The target is a carboxymuconolactone decarboxylase family protein.

Target sequence: MAPNEQAQKNHDELFPNHVSTVAVTDPELIEIFDNFAFDELLRTTKLDIRTRLMVQLAAIIACQAVREYRAMLGAALNVGVTPIEAKEILYHAVPYVGIARAYDFIQATNEVMMERGIEIPLPA

Starting antibody Fv, with VH and VL each numbered sequentially: VH: QVQLVQSGAEVKKPGASVKVSCKASGYTSTFSMIHWVRQAPGQGLEWMGYIYIGFGITKYNEKFKGKATMTSDTSASTAYMELSSLRSDDTAVYYCARNAPGGGAFGYWGQGTTVTVSS VL: DIVMTQSPSTLSASVGDRVTITCKASQSVVRLLAWYQQKPGKAPKLLISDATTLQSGVPSRFSGSGSGTEFTLTISSLQPDDFATYFCQQYFNLPWTFGQGTKLEIK

Predicted structure:
């Protein structure tokens, strides 16, 4: 049981080489979600991939989904969202989620960037 | 400009240890991510790990866990790498390196420290 | 670990030649690949980052291309200063890994 070919292609562009545990344990859910998120929804989108990921990062911060944020931040960096842009997305979320809710995302951002060899703090 | 200056060449006997230093200087902040890269004679390059000087955070290539210990002195902007229980196959040039702006690739390299383990 | 395989291992060429060095990754590294030049007794010098981005001070005869698993370094018109060993390196996943090197020799 697997997502359709177009959904798999679009997913792998963002998450190359990734093998999801959830896809093994909950394959029906992942098939439904991936066909929607990585195929059906994308068929009508006017946002380019870079802009789409920037919007999605802000939404994930608002939902407080830090585990998904780490994966999506990695994908965003892969498609050309810069480290400065990623930090500013987080910073502009702070007035709406609050500094207390941002701390886990600050930590997650720095960890993902360090794993990519991006020195923290970023240059001004 | 960013500069990385390493300690001088070392000759050691098998079983000894050696500590190589890498002093970072330049316009960048107190916090620097310093990588260590090994090159055995006539061989390619191997990434050994990094230390983040200001935070003291380390990451090791699994191959070198137990062989290499990375430490730092934040006030001196200096990273250290200690190699323990030296063997003749630890003979190599050891480089420190720092990422280019924006991360990823190594834009700045020390001059290298030759460690020779005579057997 | 992502294995980086360069070809050829040794390349003989003359001044003025166009040369191409390839690097294959055992799995996708997207575009997170660098090229280095190393001369004997010297530290490596970064030529290209992110597969295609030429570093400041590197002559424009150097170019990089590719994404995913296959990458090339091209020198459009070889100069005497270009005889050296060239390495690719991925920085997509830890541990970061280098290709085995390509020695560019004068014919």
């Amino acid at each position: 049981m697997a997502p359709n070919e177009q959904a798999q292609k679009n997913h792998d562009e963002l998450f190359p080489n990734h093998v999801s545990t959830v896809a093994v344990t909950d394959p029906e859910l992942i098939e439904i979600f991936d066909n929607f998120a990585f195929d059906e929804l994308l068929r009508t989108t006017k946002l380019d991939i870079r802009t789409r990921l920037m919007v999605q990062l802000a939404a994930i911060i608002a939902c407080q989904a830090v585990r998904e944020y780490r994966a999506m931040l990695g994908a965003a960096l892969n498609v050309g969202v810069t480290p400065i842009e990623a930090k500013e997305i987080l910073y502009h979320a702070v007035p709406y989620v609050g500094i207390a809710r941002a701390y886990d995302f600050i930590q997650a951002t720095n960890e993902v960037m360090m794993e990519r060899g991006i020195e923290i703090p970023l240059p001004a | 400009q960013v500069q990385l200056v390493q300690s001088g060449a070392e000759v050691k006997k098998p079983g000894a240890s050696v500590k190589v230093s890498c002093k970072a200087s330049g316009y960048t902040s107190t916090f620097s991510m310093i990588h260590w890269v090994r090159q055995a004679p006539g061989q390619g390059l191997e990434w050994m790990g990094y230390i983040y000087i200001g935070f003291g955070i380390t990451k090791y290539n699994e191959k070198f866990k137990g062989k290499a210990t990375m430490t730092s002195d934040t006030s001196a902007s200096t990273a250290y790498m200690e190699l323990s229980s030296l063997r003749s196959d630890d003979t190599a040039v050891y480089y420190c390196a720092r990422n280019a702006p924006g991360g990823g690739a190594f834009g700045y390299w020390g001059q290298g420290t030759t460690v020779t383990v005579s057997s | 670990d992502i294995v980086m395989t360069q070809s050829p291992s040794t390349l003989s060429a003359s001044v003025g030649d166009r040369v191409t060095i390839t690097c294959k990754a055992s799995q996708s590294v997207v575009r997170l690949l660098a090229w280095y030049q190393q001369k004997p007794g010297k530290a490596p010098k970064l030529l290209i980052s992110d597969a295609t981005t030429l570093q400041s001070g590197v002559p424009s005869r150097f170019s990089g291309s590719g994404s995913g698993t296959e990458f090339t370094l091209t020198i459009s018109s070889l100069q005497p200063d270009d005889f050296a060993t060239y390495f690719c390196q991925q920085y997509f996943n830890l541990p970061w890994t280098f290709g085995q090197g390509t020695k560019l020799e004068i014919k």

Every structure and binding outcome here comes from computation rather than experiment.

As a variant of the starting design, the mutant with G to Q at VH position 104 is predicted to be a weaker binder. The backbone of VH G104, in CDR-H3, hydrogen-bonds to the backbone of target R116. A side chain may hinder that close approach in this setting, but the mutant cannot be placed reliably on the target, so the cause is uncertain. The starting design remains the current lead.

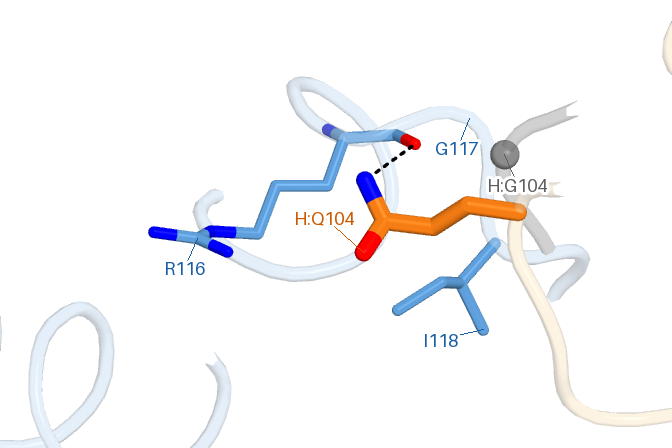
G to Q at VH position 104, with the old side chain gray, the new one orange and target R116, G117 and I118 blue. Only one of the repeated predictions is pictured each time, with dashes for its possible hydrogen bonds; the description keeps to bonds found in a majority of the models.

A mutant with G to F at VH position 104, Q to Y at VL position 27 and F to H at VL position 92 is built from the current lead. It is the weaker binder in the prediction and is set aside. In the lead, VH G104 bonds to target R116, while VL Q27 and F92 rest against target N17 and P16, respectively. With no dependable model of the new complex, the loss cannot be traced to any one change.

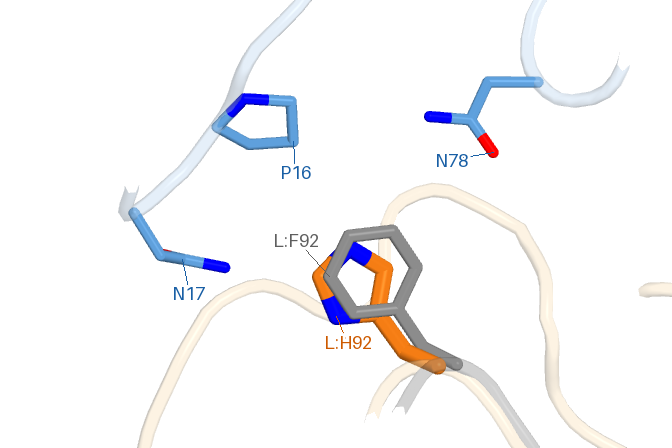
F to H at VL position 92, overlaid on the earlier design's pose, with target P16, N17 and N78.

Here is what Y to F at VH position 52, G to N at VH position 103 and S to Y at VL position 28 do together: they sharply lower predicted affinity. VH Y52 lies against target M114, E119 and I120 and hydrogen-bonds to the I120 backbone. VH G103 grazes target residues 116 to 118, and VL S28 meets target P16 and N17. Phenylalanine lacks tyrosine's bonding hydroxyl and the other changes add bulk, so any could contribute, though the mutant's placement is unresolved. The lead stands.

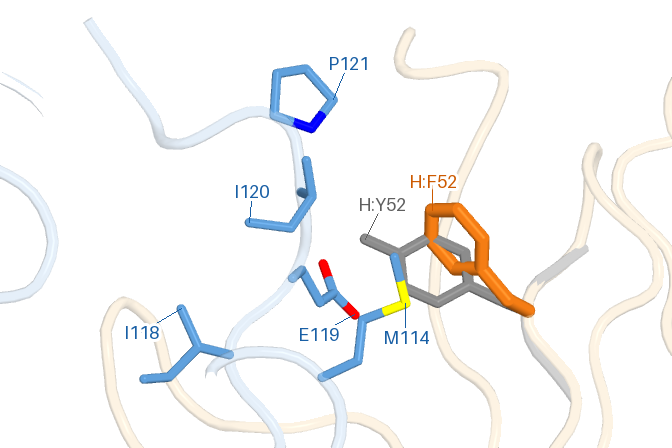
Y to F at VH position 52, overlaid on the earlier design's pose, with target M114 and I118 through P121.

According to the prediction, L to F at VL position 32 with F to L at VL position 92 makes the binder better at holding the target. VL F32 settles against target N78, which leucine only brushed. VL L92 gives up the ring's contact with target P16 and lightly touches N17, N78 and R116, while VL L94 gains contact with target E115. A smaller residue at 92 may let CDR-L3 sit more comfortably, but this mutant does not separate the two effects. Both changes enter the current lead.

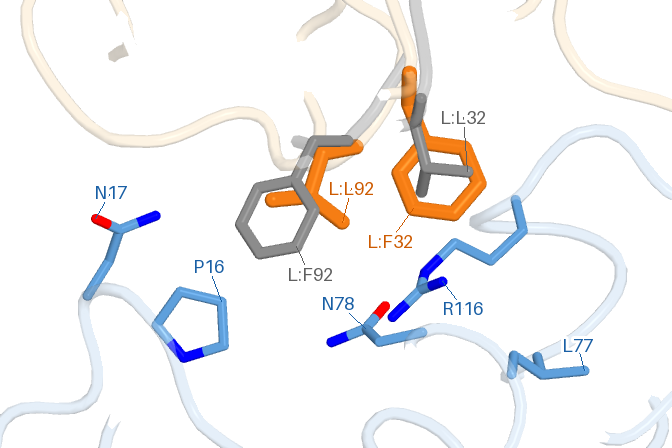
F to L at VL position 92 and L to F at VL position 32, with target P16, N17, L77, N78 and R116.

Once G to D is made at VH position 102, the modelled interaction is preserved about as in the current lead. Glycine only skims target I118, and aspartate finds no lasting partner, which probably leaves its carboxylate with little to contribute here. The change is not kept.

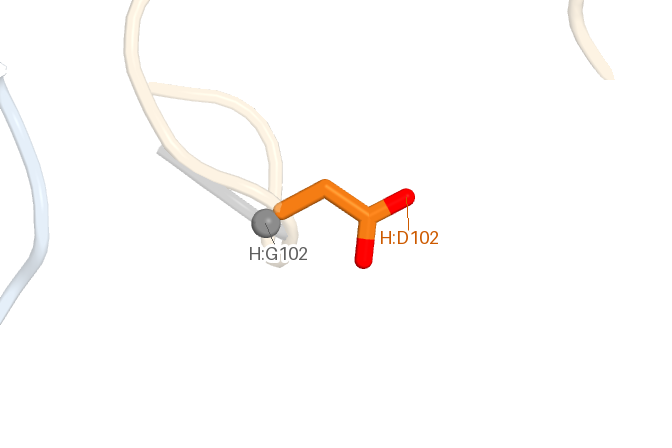
G to D at VH position 102, with no target residue near enough to be drawn.

As a variant of the current lead, the mutant with W to R at VL position 96 is predicted to be a stronger binder. Tryptophan leans on target R116 and G117, whereas arginine hydrogen-bonds to the backbone of both and still lies against G117. Its hydrogen-bond donors plausibly suit exposed carbonyls better than a broad ring does. Contacts shift elsewhere too: VH Y50 bonds to the backbone of target M114, VH F31 reaches target L122, and VH G104 loses its bond to target R116. This mutant becomes the current lead.

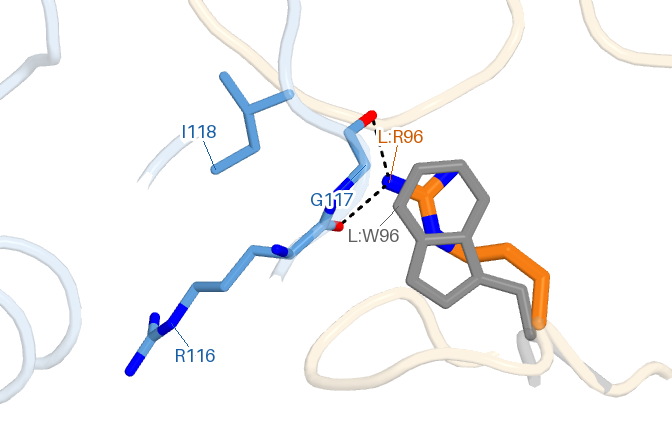
W to R at VL position 96, with the old binder overlaid on the new pose beside target R116, G117 and I118.

A mutant with G to Q at VH position 104 and L to F at VL position 92 is built from the current lead. It is computed to be much the weaker binder and is dropped. VH Q104 bonds to the backbone of target R116 and contacts I118, where glycine had no steady partner, and VL F92 regains target P16. However, VH F31, M33 and Y50 lose their packing against target L122, I118 and G117, respectively. The local gains seem to come at the expense of the wider fit.

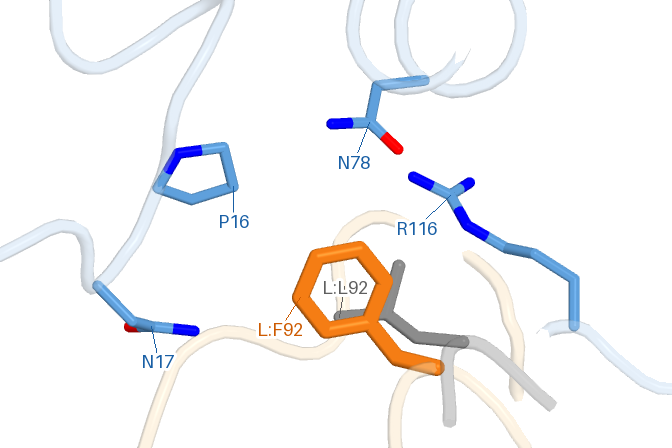
L to F at VL position 92, with target P16, N17, N78 and R116.

Changing Q to Y at VL position 27 and L to Y at VL position 94 has this effect: it lowers predicted affinity. VL Y27 meets target N17 just as glutamine did. VL L94 lies across target E115, R116 and G117, while tyrosine retains only E115 and adds a bond to the M114 backbone. Among other shifts, VH Y50 loses its own bond to that backbone, so the two tyrosines may compete for it. Neither change is carried forward.

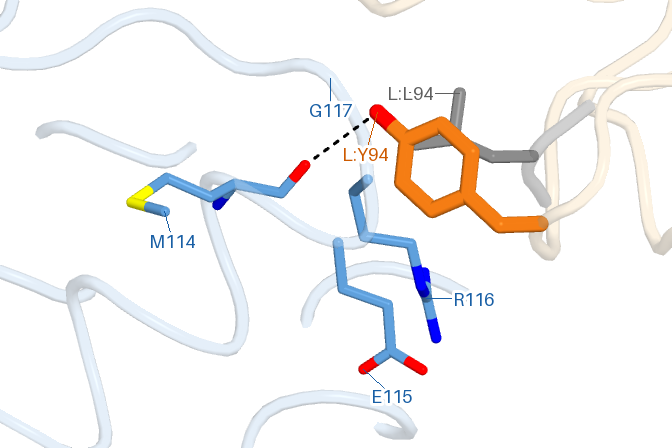
L to Y at VL position 94, with target M114, E115, R116 and G117.

According to the prediction, Y to R at VH position 52 with N to E at VH position 99 makes the binder far worse at holding the target. The pair removes the ring that covers target M114, E119 and I120 and the amide that bonds to the backbone of target G117. Glutamate might also be repelled by target E119, but no trustworthy bound arrangement emerges to test that idea. The current lead is unchanged.

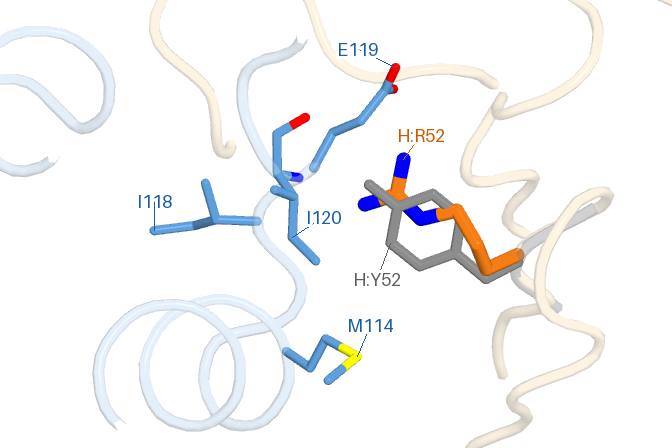
Y to R at VH position 52, overlaid on the earlier design's pose, with target M114, I118, E119 and I120.

Once S to Y at VH position 32 and R to E at VL position 96 are made, the computed interaction is severely undermined. VH S32 has only glancing contact with target E119, while VL R96 bonds to the backbone of target R116 and G117. A carboxylate cannot donate those bonds, which offers a likely explanation, although the bulky tyrosine may also interfere and the mutant's position on the target is uncertain. Both changes are discarded.

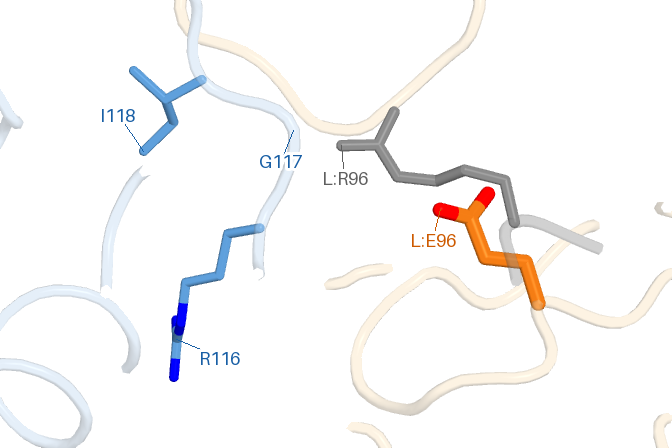
R to E at VL position 96, with target R116, G117 and I118.

As a variant of the current lead, the mutant with F to L at VL position 32 is expected to be about as effective a binder. Either side chain rests against target N78. VL R31 loses its bond to the backbone of that residue, while VH H35 gains one to target G117 and VL L92 reaches target P16. The ring thus appears dispensable, hinting that VL L92 mattered more in the earlier paired change. The lead keeps VL F32.

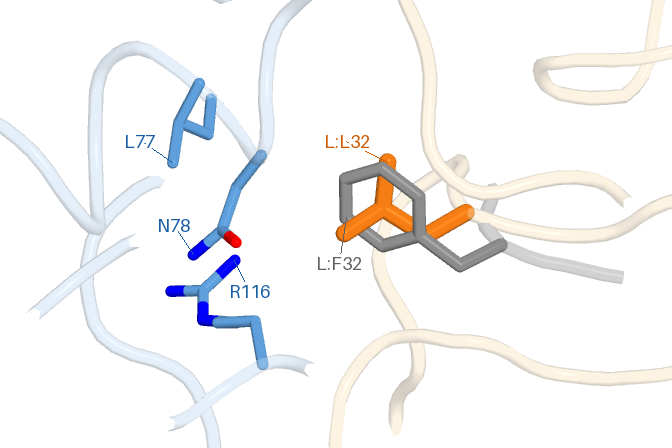
F to L at VL position 32, with target L77, N78 and R116.

A mutant with G to D at VH position 102, G to Q at VH position 104 and F to L at VL position 32 is built from the current lead. It is predicted to be by far the stronger binder and takes over as lead. The two glycines offered the target almost nothing. Now VH D102 nestles against target T82 and I84, hydrogen-bonding to T82 and to the I84 backbone, and VH Q104 bonds to the backbone of target L77 and lies against I118. VL L32 maintains contact with target N78, while VH H35 and VL R31 bond to the backbones of target G117 and V79, respectively.

None of these changes helped when made alone, although the two VH changes were tried singly only before VL R96 was present. Their value therefore seems to depend on context, perhaps because together they seat CDR-H3 against an additional patch of the target.

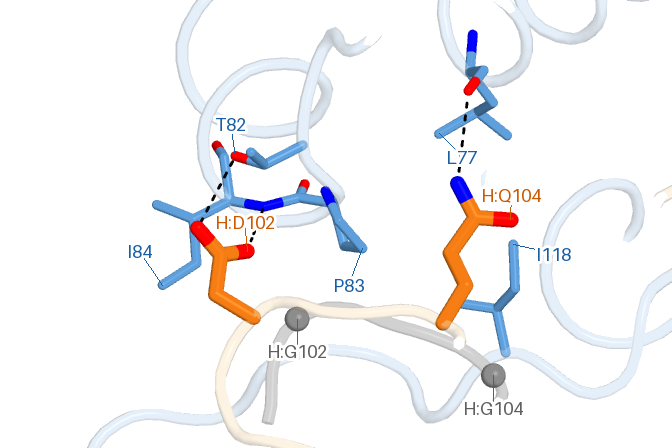
G to D at VH position 102 and G to Q at VH position 104, with target L77, T82, P83, I84 and I118.

Here is what N to D at VH position 99 and R to T at VL position 96 do to this binder: they greatly lower predicted affinity. Both original residues bond to the backbone of target G117, and the arginine also bonds to that of target R116. Threonine is probably too short to substitute, and aspartate replaces a donor with a negative charge near target E119. These remain inferences, since the mutant has no well-defined placement. It is not retained.

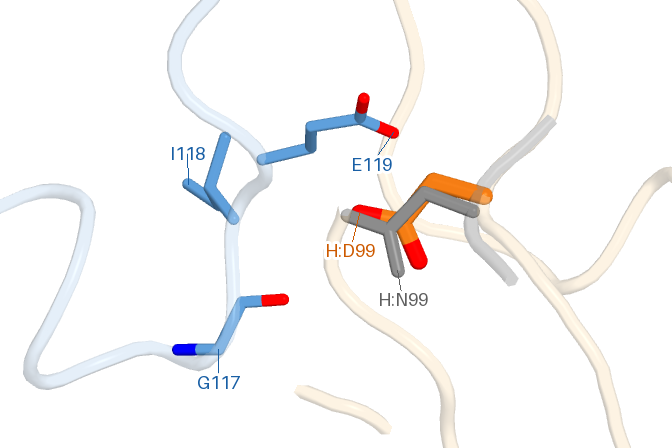
N to D at VH position 99, with target G117, I118 and E119.

According to the prediction, L to H at VL position 32 makes the binder much worse at holding the target. Leucine and phenylalanine both fit against target N78, whereas histidine yields no convincing complex. Size alone is an unlikely cause, because the larger phenylalanine was tolerated in earlier leads. The site may instead need a nonpolar side chain, and leucine stays.

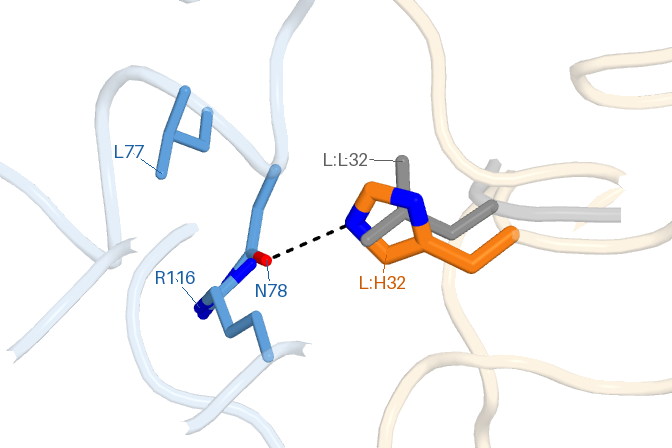
L to H at VL position 32, with target L77, N78 and R116.

Once D to T is made at VH position 102, the modelled interaction is undermined. Threonine merely brushes target T82, giving up aspartate's hydrogen bonds and packing at T82 and I84. VH N99 also loses its hold on target G117 and E119. This single change suggests that aspartate both grips the target and steadies the rest of the loop, which a short, branched side chain may be unable to do. The current lead keeps VH D102.

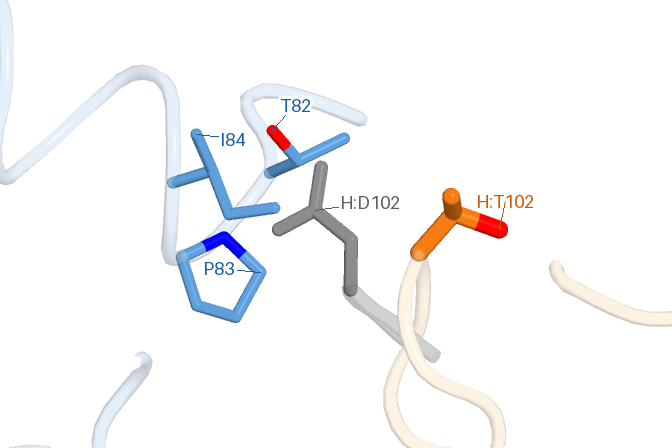
D to T at VH position 102, with target T82, P83 and I84.

As a variant of the current lead, the mutant with I to L at VH position 57 and D to N at VH position 102 is predicted to bind about equally well. VH L57 covers target M114 as isoleucine did, and VH N102 reproduces aspartate's bonds and packing at target T82 and I84. Shape and hydrogen bonding thus appear to matter more than charge at position 102. The lead is not replaced.

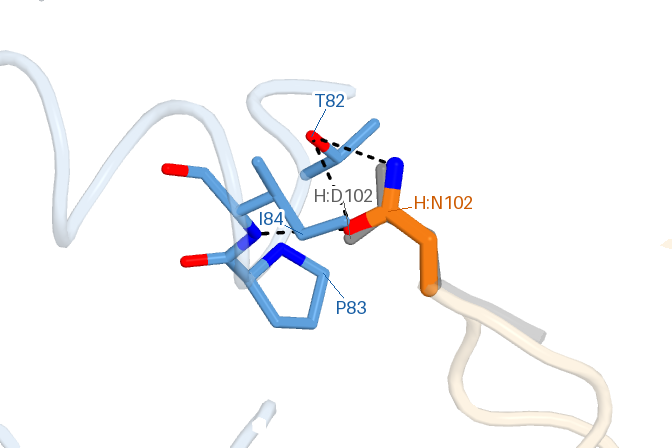
D to N at VH position 102, with target T82, P83 and I84.

The best design overall differs from the start by G to D at VH position 102, G to Q at VH position 104, F to L at VL position 92 and W to R at VL position 96. It is predicted to bind far better than the start, with a confidently modelled interface.

Its sequence is: VH: QVQLVQSGAEVKKPGASVKVSCKASGYTSTFSMIHWVRQAPGQGLEWMGYIYIGFGITKYNEKFKGKATMTSDTSASTAYMELSSLRSDDTAVYYCARNAPDGQAFGYWGQGTTVTVSS VL: DIVMTQSPSTLSASVGDRVTITCKASQSVVRLLAWYQQKPGKAPKLLISDATTLQSGVPSRFSGSGSGTEFTLTISSLQPDDFATYFCQQYLNLPRTFGQGTKLEIK

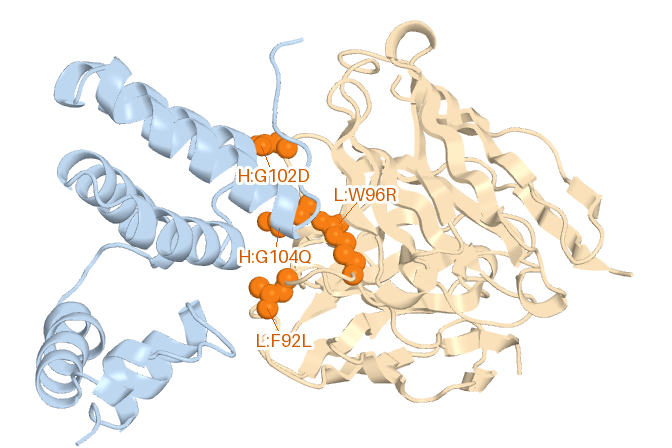
The whole final complex, with the target pale blue, the binder pale orange and side chains that differ from the start as orange spheres.

The predictions favor a binder that hydrogen-bonds to this target's exposed backbone, especially from M114 to I120. Arginine at VL 96 serves target R116 and G117, supported by VH H35 and N99. Tyrosines at VH 50 and 52 combine packing with backbone bonds, and VH R98 forms a salt bridge with target E119. Aspartate or asparagine at VH 102 extends the interface to target T82 and I84 when accompanied by glutamine at VH 104, which is favored only in that company.

Around these polar contacts, the predictions favor nonpolar side chains: leucine or phenylalanine at VL 32, leucine at VL 92 and 94, and isoleucine or leucine at VH 57. They argue against histidine at VL 32 and threonine at VH 102. On the less certain evidence of combined changes, they also discourage aromatic rings at VL 92 and 94, replacing VH Y52, an acidic residue at VH 99, and an acidic or short residue at VL 96, where the target's backbone appears to want a long hydrogen-bond donor.